# Reshaping a minibinder against 6-phosphogluconolactonase

The binder covers a patch of strands and loops toward the C-terminal end of 6-phosphogluconolactonase from *Amorphochlora amoebiformis*. This surface offers backbone for strand pairing and many nonpolar side chains, with a few charged ones among them.

Target sequence: MPGAGPRHLCMHPKMNIAYVVNELDSSVSVIPLDNHGHPKNTTQVVGSLPNGFQAESTTAEILFHPSGSFVYVSNRVVGGEGIISCFKVDKQTGRLQAQSYHGSGGVCPRAMEMFADGRIMVVLNQDSDSIVSLFVDGSDGSLKTTGFKACCPSPVAAVSLN

The starting design, an 80-residue minibinder: SKDDFDIALYIESKDKKKGKKLAALLIRNNDKLVLLLFEDGSEEIIDEDKDDLPEEVIEKAKEILKFKGNFEEVKRKYKN

Here is the predicted structure of the unmutated complex.
């Protein structure tokens, strides 16, 4: 898929559907796959941020919650704190519905990773030189700061060693 | 709590001028034990109760130092 890399794409955990970030358009495409892994017609394109969002932004990473119920995208916002968008995933279709939006805890959230069976999200904020963690509410996908923050120069990607 | 967990991340950094380059970050129970490992082999522990740092976390952290900041090799070894 054009423009797709490991951080720009994730798979539904149970359905044969790819979710692809369109970084320059700040949107997510929902793309079913055939039995050979080839893309079928895109069934949905959703904006990464609410309609009418004023600041310039680009979407950076997409991350599935291990429950299959939520998808998160990180948004780099010009001149401000980053935003993590939470989408609820329809159990029957895999389509996305905007659920909530949260501060990333820093500037330019380039990467996200899930831990503790989806109870903790770690966010790498490139331009604030910081790594933060957020509690994840399994019932509605909402995010809340844990209070943890580590200084890390320009973090852009991570590999879980768990 | 019985739900203790550790978070271990090997980190790619694009720091060009900000001192030591962080290679790994280890966190116990999401807040209490933080071990920072740097590409030059130095380490820093940011932990209010540092004597409680679990041995298995320390051993995993030191294994990471063998990669000397080679992020792609860490991805191949640990992406399971």
């Amino acid at each position: 898929m054009p423009g797709a890399g490991p951080r720009h794409l994730c798979m539904h955990p149970k359905m044969n559907i790819a979710y692809v970030v369109n970084e320059l358009d700040s949107s997510v495409s929902v793309i079913p796959l055939d039995n050979h892994g080839h893309p079928k017609n895109t069934t949905q394109v959703v904006g990464s941020l609410p309609n009418g969002f004023q600041a310039e932004s680009t979407t950076a990473e997409i991350l599935f919650h291990p429950s299959g119920s939520f998808v998160y995208v990180s948004n780099r916002v010009v001149g401000g704190e980053g935003i993590i968008s939470c989408f609820k995933v329809d159990k029957q279709t895999g389509r996305l519905q905007a659920q909530s939006y949260h501060g990333s805890g820093g500037v330019c959230p380039r990467a996200m990773e899930m831990f503790a069976d989806g109870r903790i999200m770690v966010v790498l904020n490139q331009d604030s030189d910081s790594i933060v963690s957020l509690f994840v509410d399994g019932s509605d996908g909402s995010l809340k700061t844990t209070g943890f923050k580590a200084c890390c120069p320009s973090p852009v990607a991570a590999v879980s060693l768990n | 709590s019985k739900d203790d967990f550790d978070i271990a991340l090997y980190i790619e950094s694009k720091d060009k001028k900000k001192g030591k380059k962080l290679a790994a970050l280890l966190i116990r129970n999401n807040d209490k034990l933080v071990l920072l490992l740097f590409e030059d082999g130095s380490e820093e522990i940011i932990d209010e109760d540092k004597d409680d740092l679990p041995e298995e976390v320390i051993e995993k952290a030191k294994e990471i130092l063998k990669f000397k900041g080679n992020f792609e090799e860490v991805k191949r070894k640990y992406k399971n």

The binder's first strand pairs with the target between S154 and L161, while its second strand and two helices cover neighbouring side chains. All structures and binding outcomes here are computed predictions, with no measurements behind them.

## L9→R

Does the L9→R variant outperform the starting design? No, it is predicted to bind worse. In the binder's first strand, L9 rests against target F115 and V122. With arginine, the binder cannot be placed reliably, so it is only an inference that a long, positive side chain fits poorly here. Leucine stays.

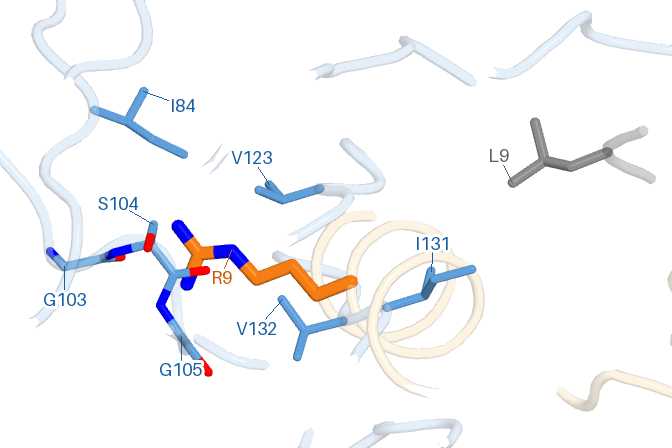
L9→R overlaid on the earlier design's pose, with the old side chain gray, the new one orange and target residues, including V123, I131 and V132, blue. These views use one predicted model apiece and draw its polar contacts as dashes; some don't hold up in repeat predictions, and the text doesn't count them.

## D15→M

Does D15→M make a better or a worse binder? A worse one, by prediction. Binder D15 ends the first strand against target P153. Methionine removes a charge and adds a greasy chain where a short polar one may fit better, but the modelled complex is too uncertain to show a cause. Aspartate is retained.

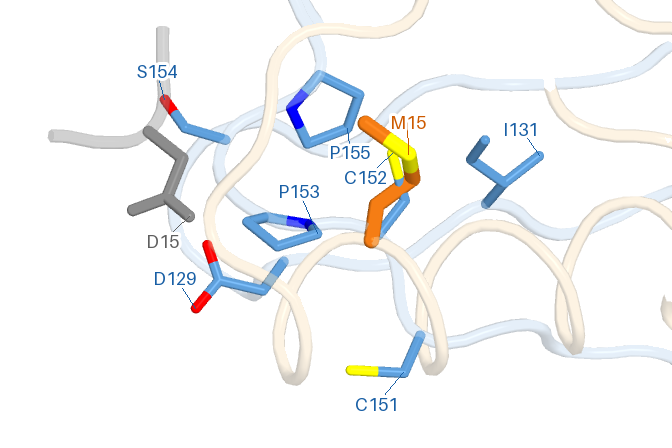
D15→M overlaid on the earlier design's pose, near target D129, C152 and P153.

## K18→T

Does K18→T raise, lower or preserve binding? It raises predicted binding greatly. Binder K18 reaches from a loop to target P153, whereas threonine makes no lasting target contact. The binder shifts: its A8 meets target F115 and its L9 meets E113, while its I7 leaves F115 and A8 stops packing against L161.

The shorter, uncharged residue may help indirectly, by letting the binder settle differently. This variant becomes the best design so far.

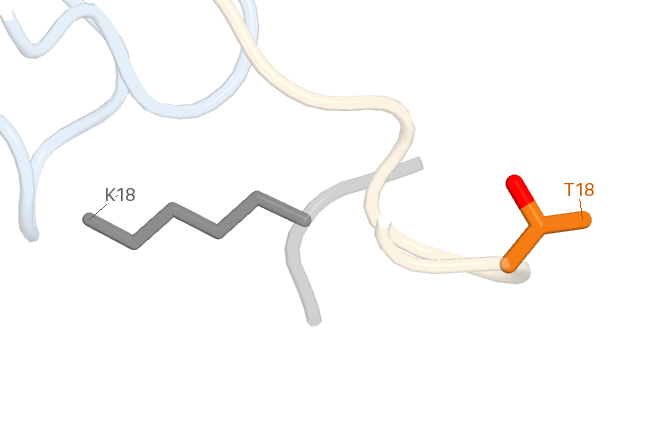
K18→T with the old binder overlaid on the new pose and no target residue near enough to draw.

## E12→K

How does E12→K alter recognition of the target? Predicted recognition worsens sharply. Binder E12, in the first strand, forms backbone hydrogen bonds with target V156 and A157 and leans on V156. Lysine could in principle make the same bonds, yet no dependable arrangement emerges. Charge reversal may contribute, though the contacts do not establish this. Glutamate stays.

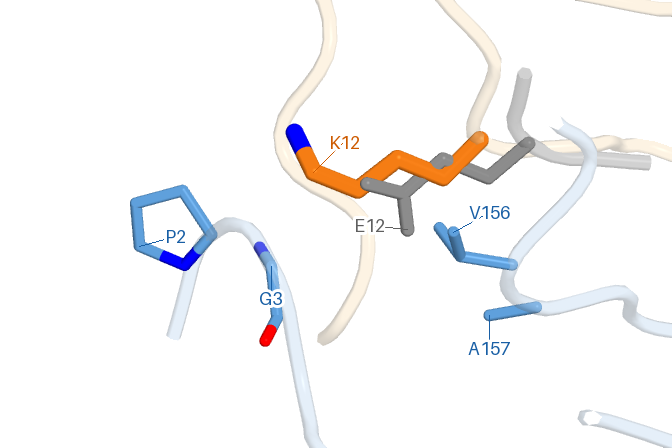
E12→K with target P2, G3, V156 and A157.

## F71→I

Gain, loss or no change from F71→I? Essentially no change is predicted. From the binder's third helix, F71 covers target A157, A158 and V159, and isoleucine reaches the same residues, although binder V74 loses touch with target L161. This patch appears to accept nonpolar bulk without needing a ring. The replacement is not carried forward.

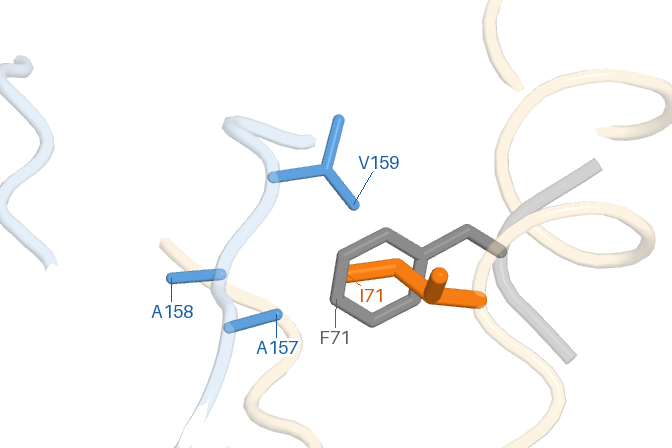
F71→I beside target A157, A158 and V159.

## D6→S

Is binding better after D6→S, or not? Not better; it is computed to be about the same. Binder D6, early in the first strand, hydrogen-bonds to target N162 and lies against it. Serine only grazes N162, suggesting that this bond adds little, perhaps because water competes for it. D6 remains.

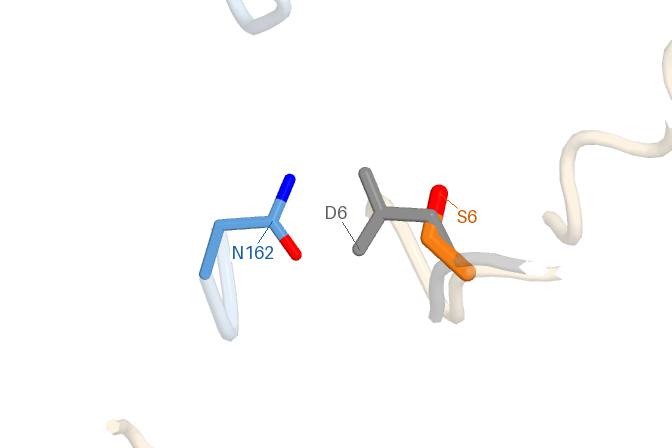
D6→S beside target N162.

## I11→A

Does I11→A outperform the best design so far? No, it is predicted to underperform. In the binder's first strand, I11 nestles against target L124 and I131, which alanine scarcely reaches. Binder L9 also loses target F115, while binder L26 gains V122. Trimming the side chain probably leaves a hydrophobic space underfilled, and isoleucine is kept.

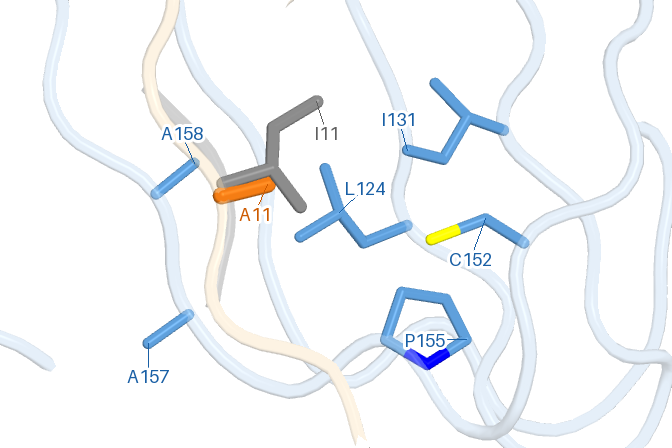
I11→A among target L124, I131, A157 and A158.

## E12→D

Is the binder better or worse with E12→D? Much worse, according to the prediction. Glutamate's backbone pairing with target V156 and A157 gives way to a complex with no trustworthy geometry. Aspartate keeps the charge and, like lysine, fares badly, so charge alone cannot explain both results. Glutamate's reach, charge and strand compatibility may matter together, and it stays.

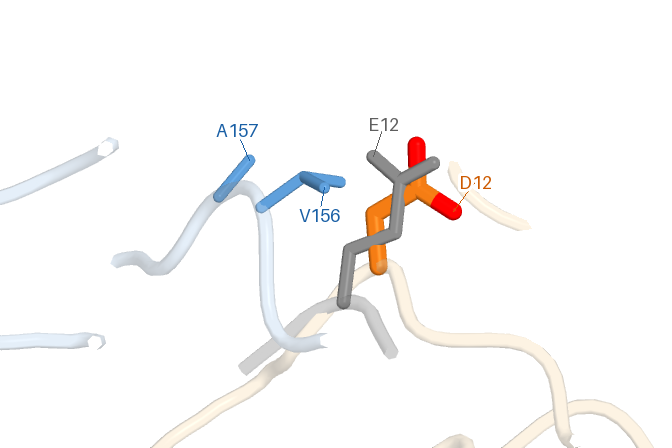
E12→D beside target V156 and A157.

## L9→I

Is binding raised, lowered or preserved by L9→I? It is predicted to be preserved. Binder L9 now touches target E113, F115, V122 and S160, and isoleucine keeps all but S160. Binder L26 meanwhile trades target F115 for V122. A similarly sized nonpolar residue seems to do the same job, and the design keeps leucine.

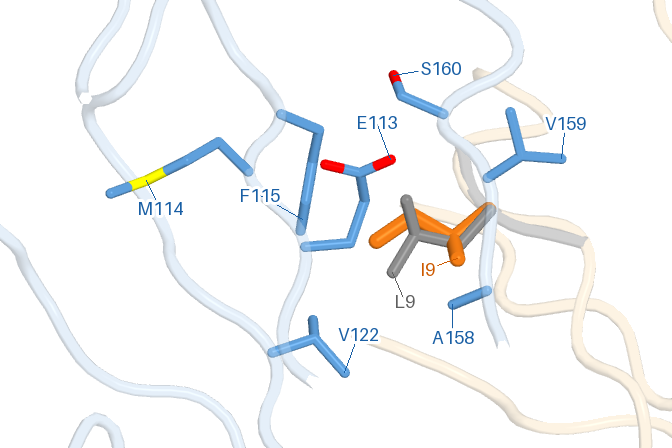
L9→I with target E113, F115, V122 and S160.

## L9→E

What does L9→E do to recognition? Modelled recognition is roughly unchanged. Glutamate gives up leucine's contacts with target E113, F115 and V122, but stays against S160 and hydrogen-bonds to its backbone. Elsewhere, binder L26 gains target V122, while binder K14 loses its backbone bond to S154.

The new contacts may offset the losses. Position 9 can evidently hold a charge, so arginine's problem, seen before K18→T, may be its size or sign. Leucine again stays.

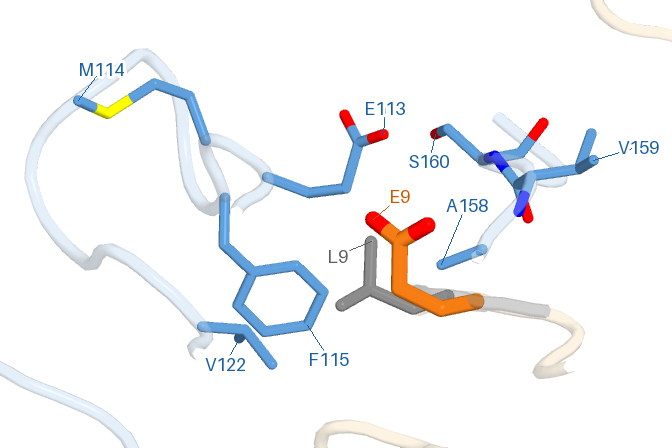
L9→E with target E113, F115, V122 and S160.

## Y10→H

Does Y10→H bring a gain, a loss or no change? A loss in predicted binding. Binder Y10, in the first strand, pairs with the backbone of target V159 and lies against V159 and L161. Histidine keeps the backbone bond but loses the packing, probably because its smaller, more polar ring covers these nonpolar residues poorly. Tyrosine is retained.

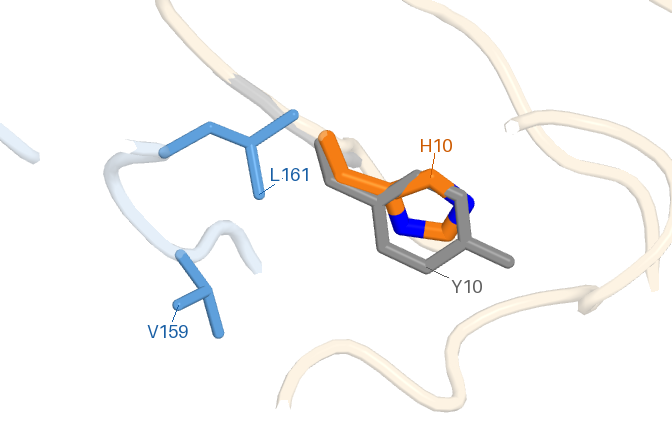
Y10→H beside target V159 and L161.

## L26→K

Is binding better after L26→K? No, it is expected to be far worse. From the binder's second strand, L26 touches target F115 and F148. Lysine holds no stable contact, and the binder shifts, undoing the contacts of its A8 with target F115 and its L9 with E113. A charged tip is probably costly to bury on this nonpolar surface. The replacement is dropped.

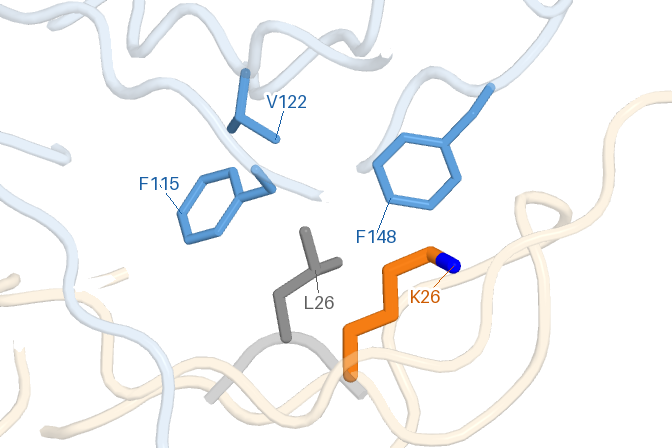
L26→K with target F115, V122 and F148.

## A23→P

Does A23→P outperform the best design so far? Yes, predicted binding improves by a wide margin. Neither alanine nor proline at this second-strand position keeps contact with the target. Elsewhere, binder D31 gains a salt bridge to target R119 and packing against I120, and binder L26 meets I131. Contacts of binder L9 with target F115, I11 with L124 and K14 with S154 are lost.

Proline restricts the backbone and may favor a shape that seats other residues better. The replacement is carried forward alongside K18→T.

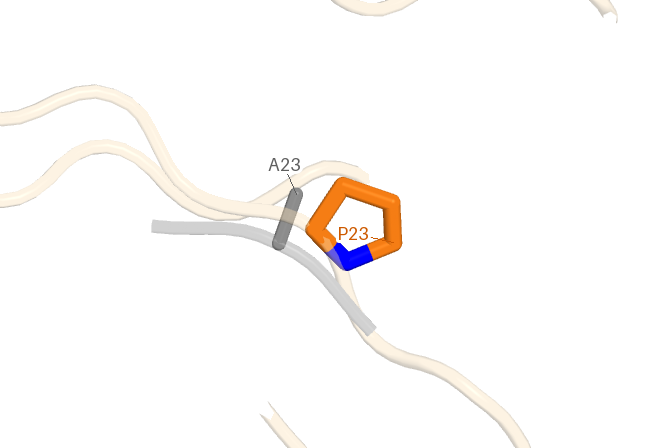
A23→P, with no target residue near enough to draw.

## I46→P

Does I46→P yield a better or a worse binder? A worse one is predicted. In a binder loop, I46 spans target F148 and A150, but proline keeps only F148. Binder K32, L33 and E44 also lose target F148, S133 and A150, respectively, although binder L26 gains V122 and F148. Here proline's rigidity may distort a region that touches the target directly. Isoleucine stays.

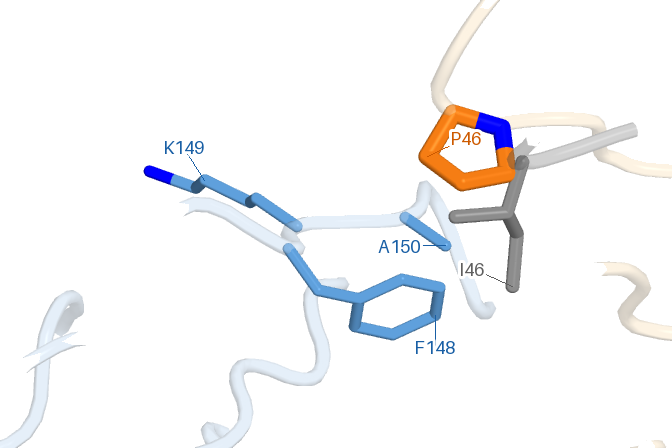
I46→P beside target F148, K149 and A150.

## Y10→I

Does Y10→I raise, lower or preserve binding? It roughly preserves computed binding. Like tyrosine, isoleucine bonds to the backbone of target V159 and rests on L161. Binder V74 gains contact with L161 as binder I64 and Y78 lose it. Together with the histidine result, this suggests that nonpolar contact matters more than aromaticity. Tyrosine remains.

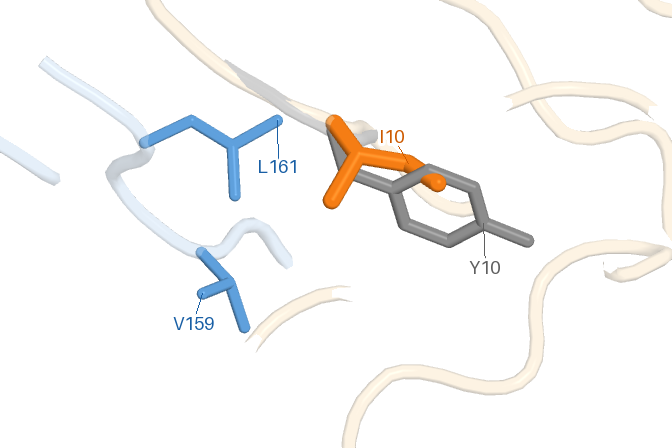
Y10→I beside target V159 and L161.

## What this target wants

The best design overall carries K18→T + A23→P and is predicted to bind far better than the start.

Its sequence: SKDDFDIALYIESKDKKTGKKLPALLIRNNDKLVLLLFEDGSEEIIDEDKDDLPEEVIEKAKEILKFKGNFEEVKRKYKN

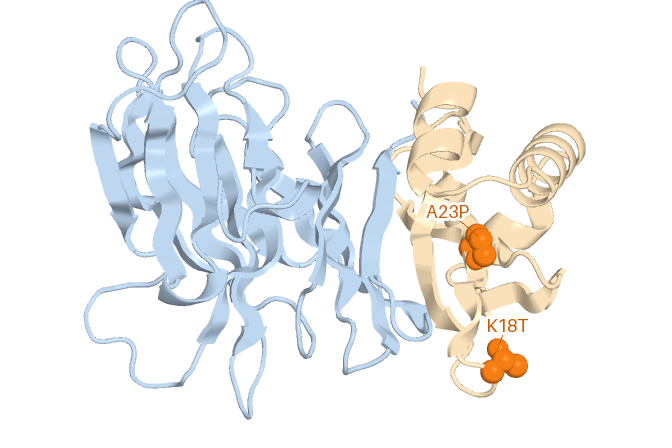
The whole final complex, with the target pale blue, the binder pale orange and the side chains from K18→T + A23→P as orange spheres.

The predictions favor a binder strand that pairs through A8, Y10 and E12 with target L161, V159, A157 and V156. Nonpolar packing surrounds it: binder F71 covers target A157 to V159, L26 meets I131, and I46 spans F148 and A150. Binder K16 and D31 add salt bridges to target D129 and R119.

On the binder, they favor glutamate at 12, substantial hydrophobic side chains at 10, 11, 26 and 46, and threonine at 18 and proline at 23, which appear to act indirectly. They tolerate serine at 6, isoleucine or glutamate at 9, and isoleucine at 10 or 71. They disfavor arginine at 9, histidine at 10, alanine at 11, methionine at 15 and proline at 46, and most strongly lysine or aspartate at 12 and lysine at 26.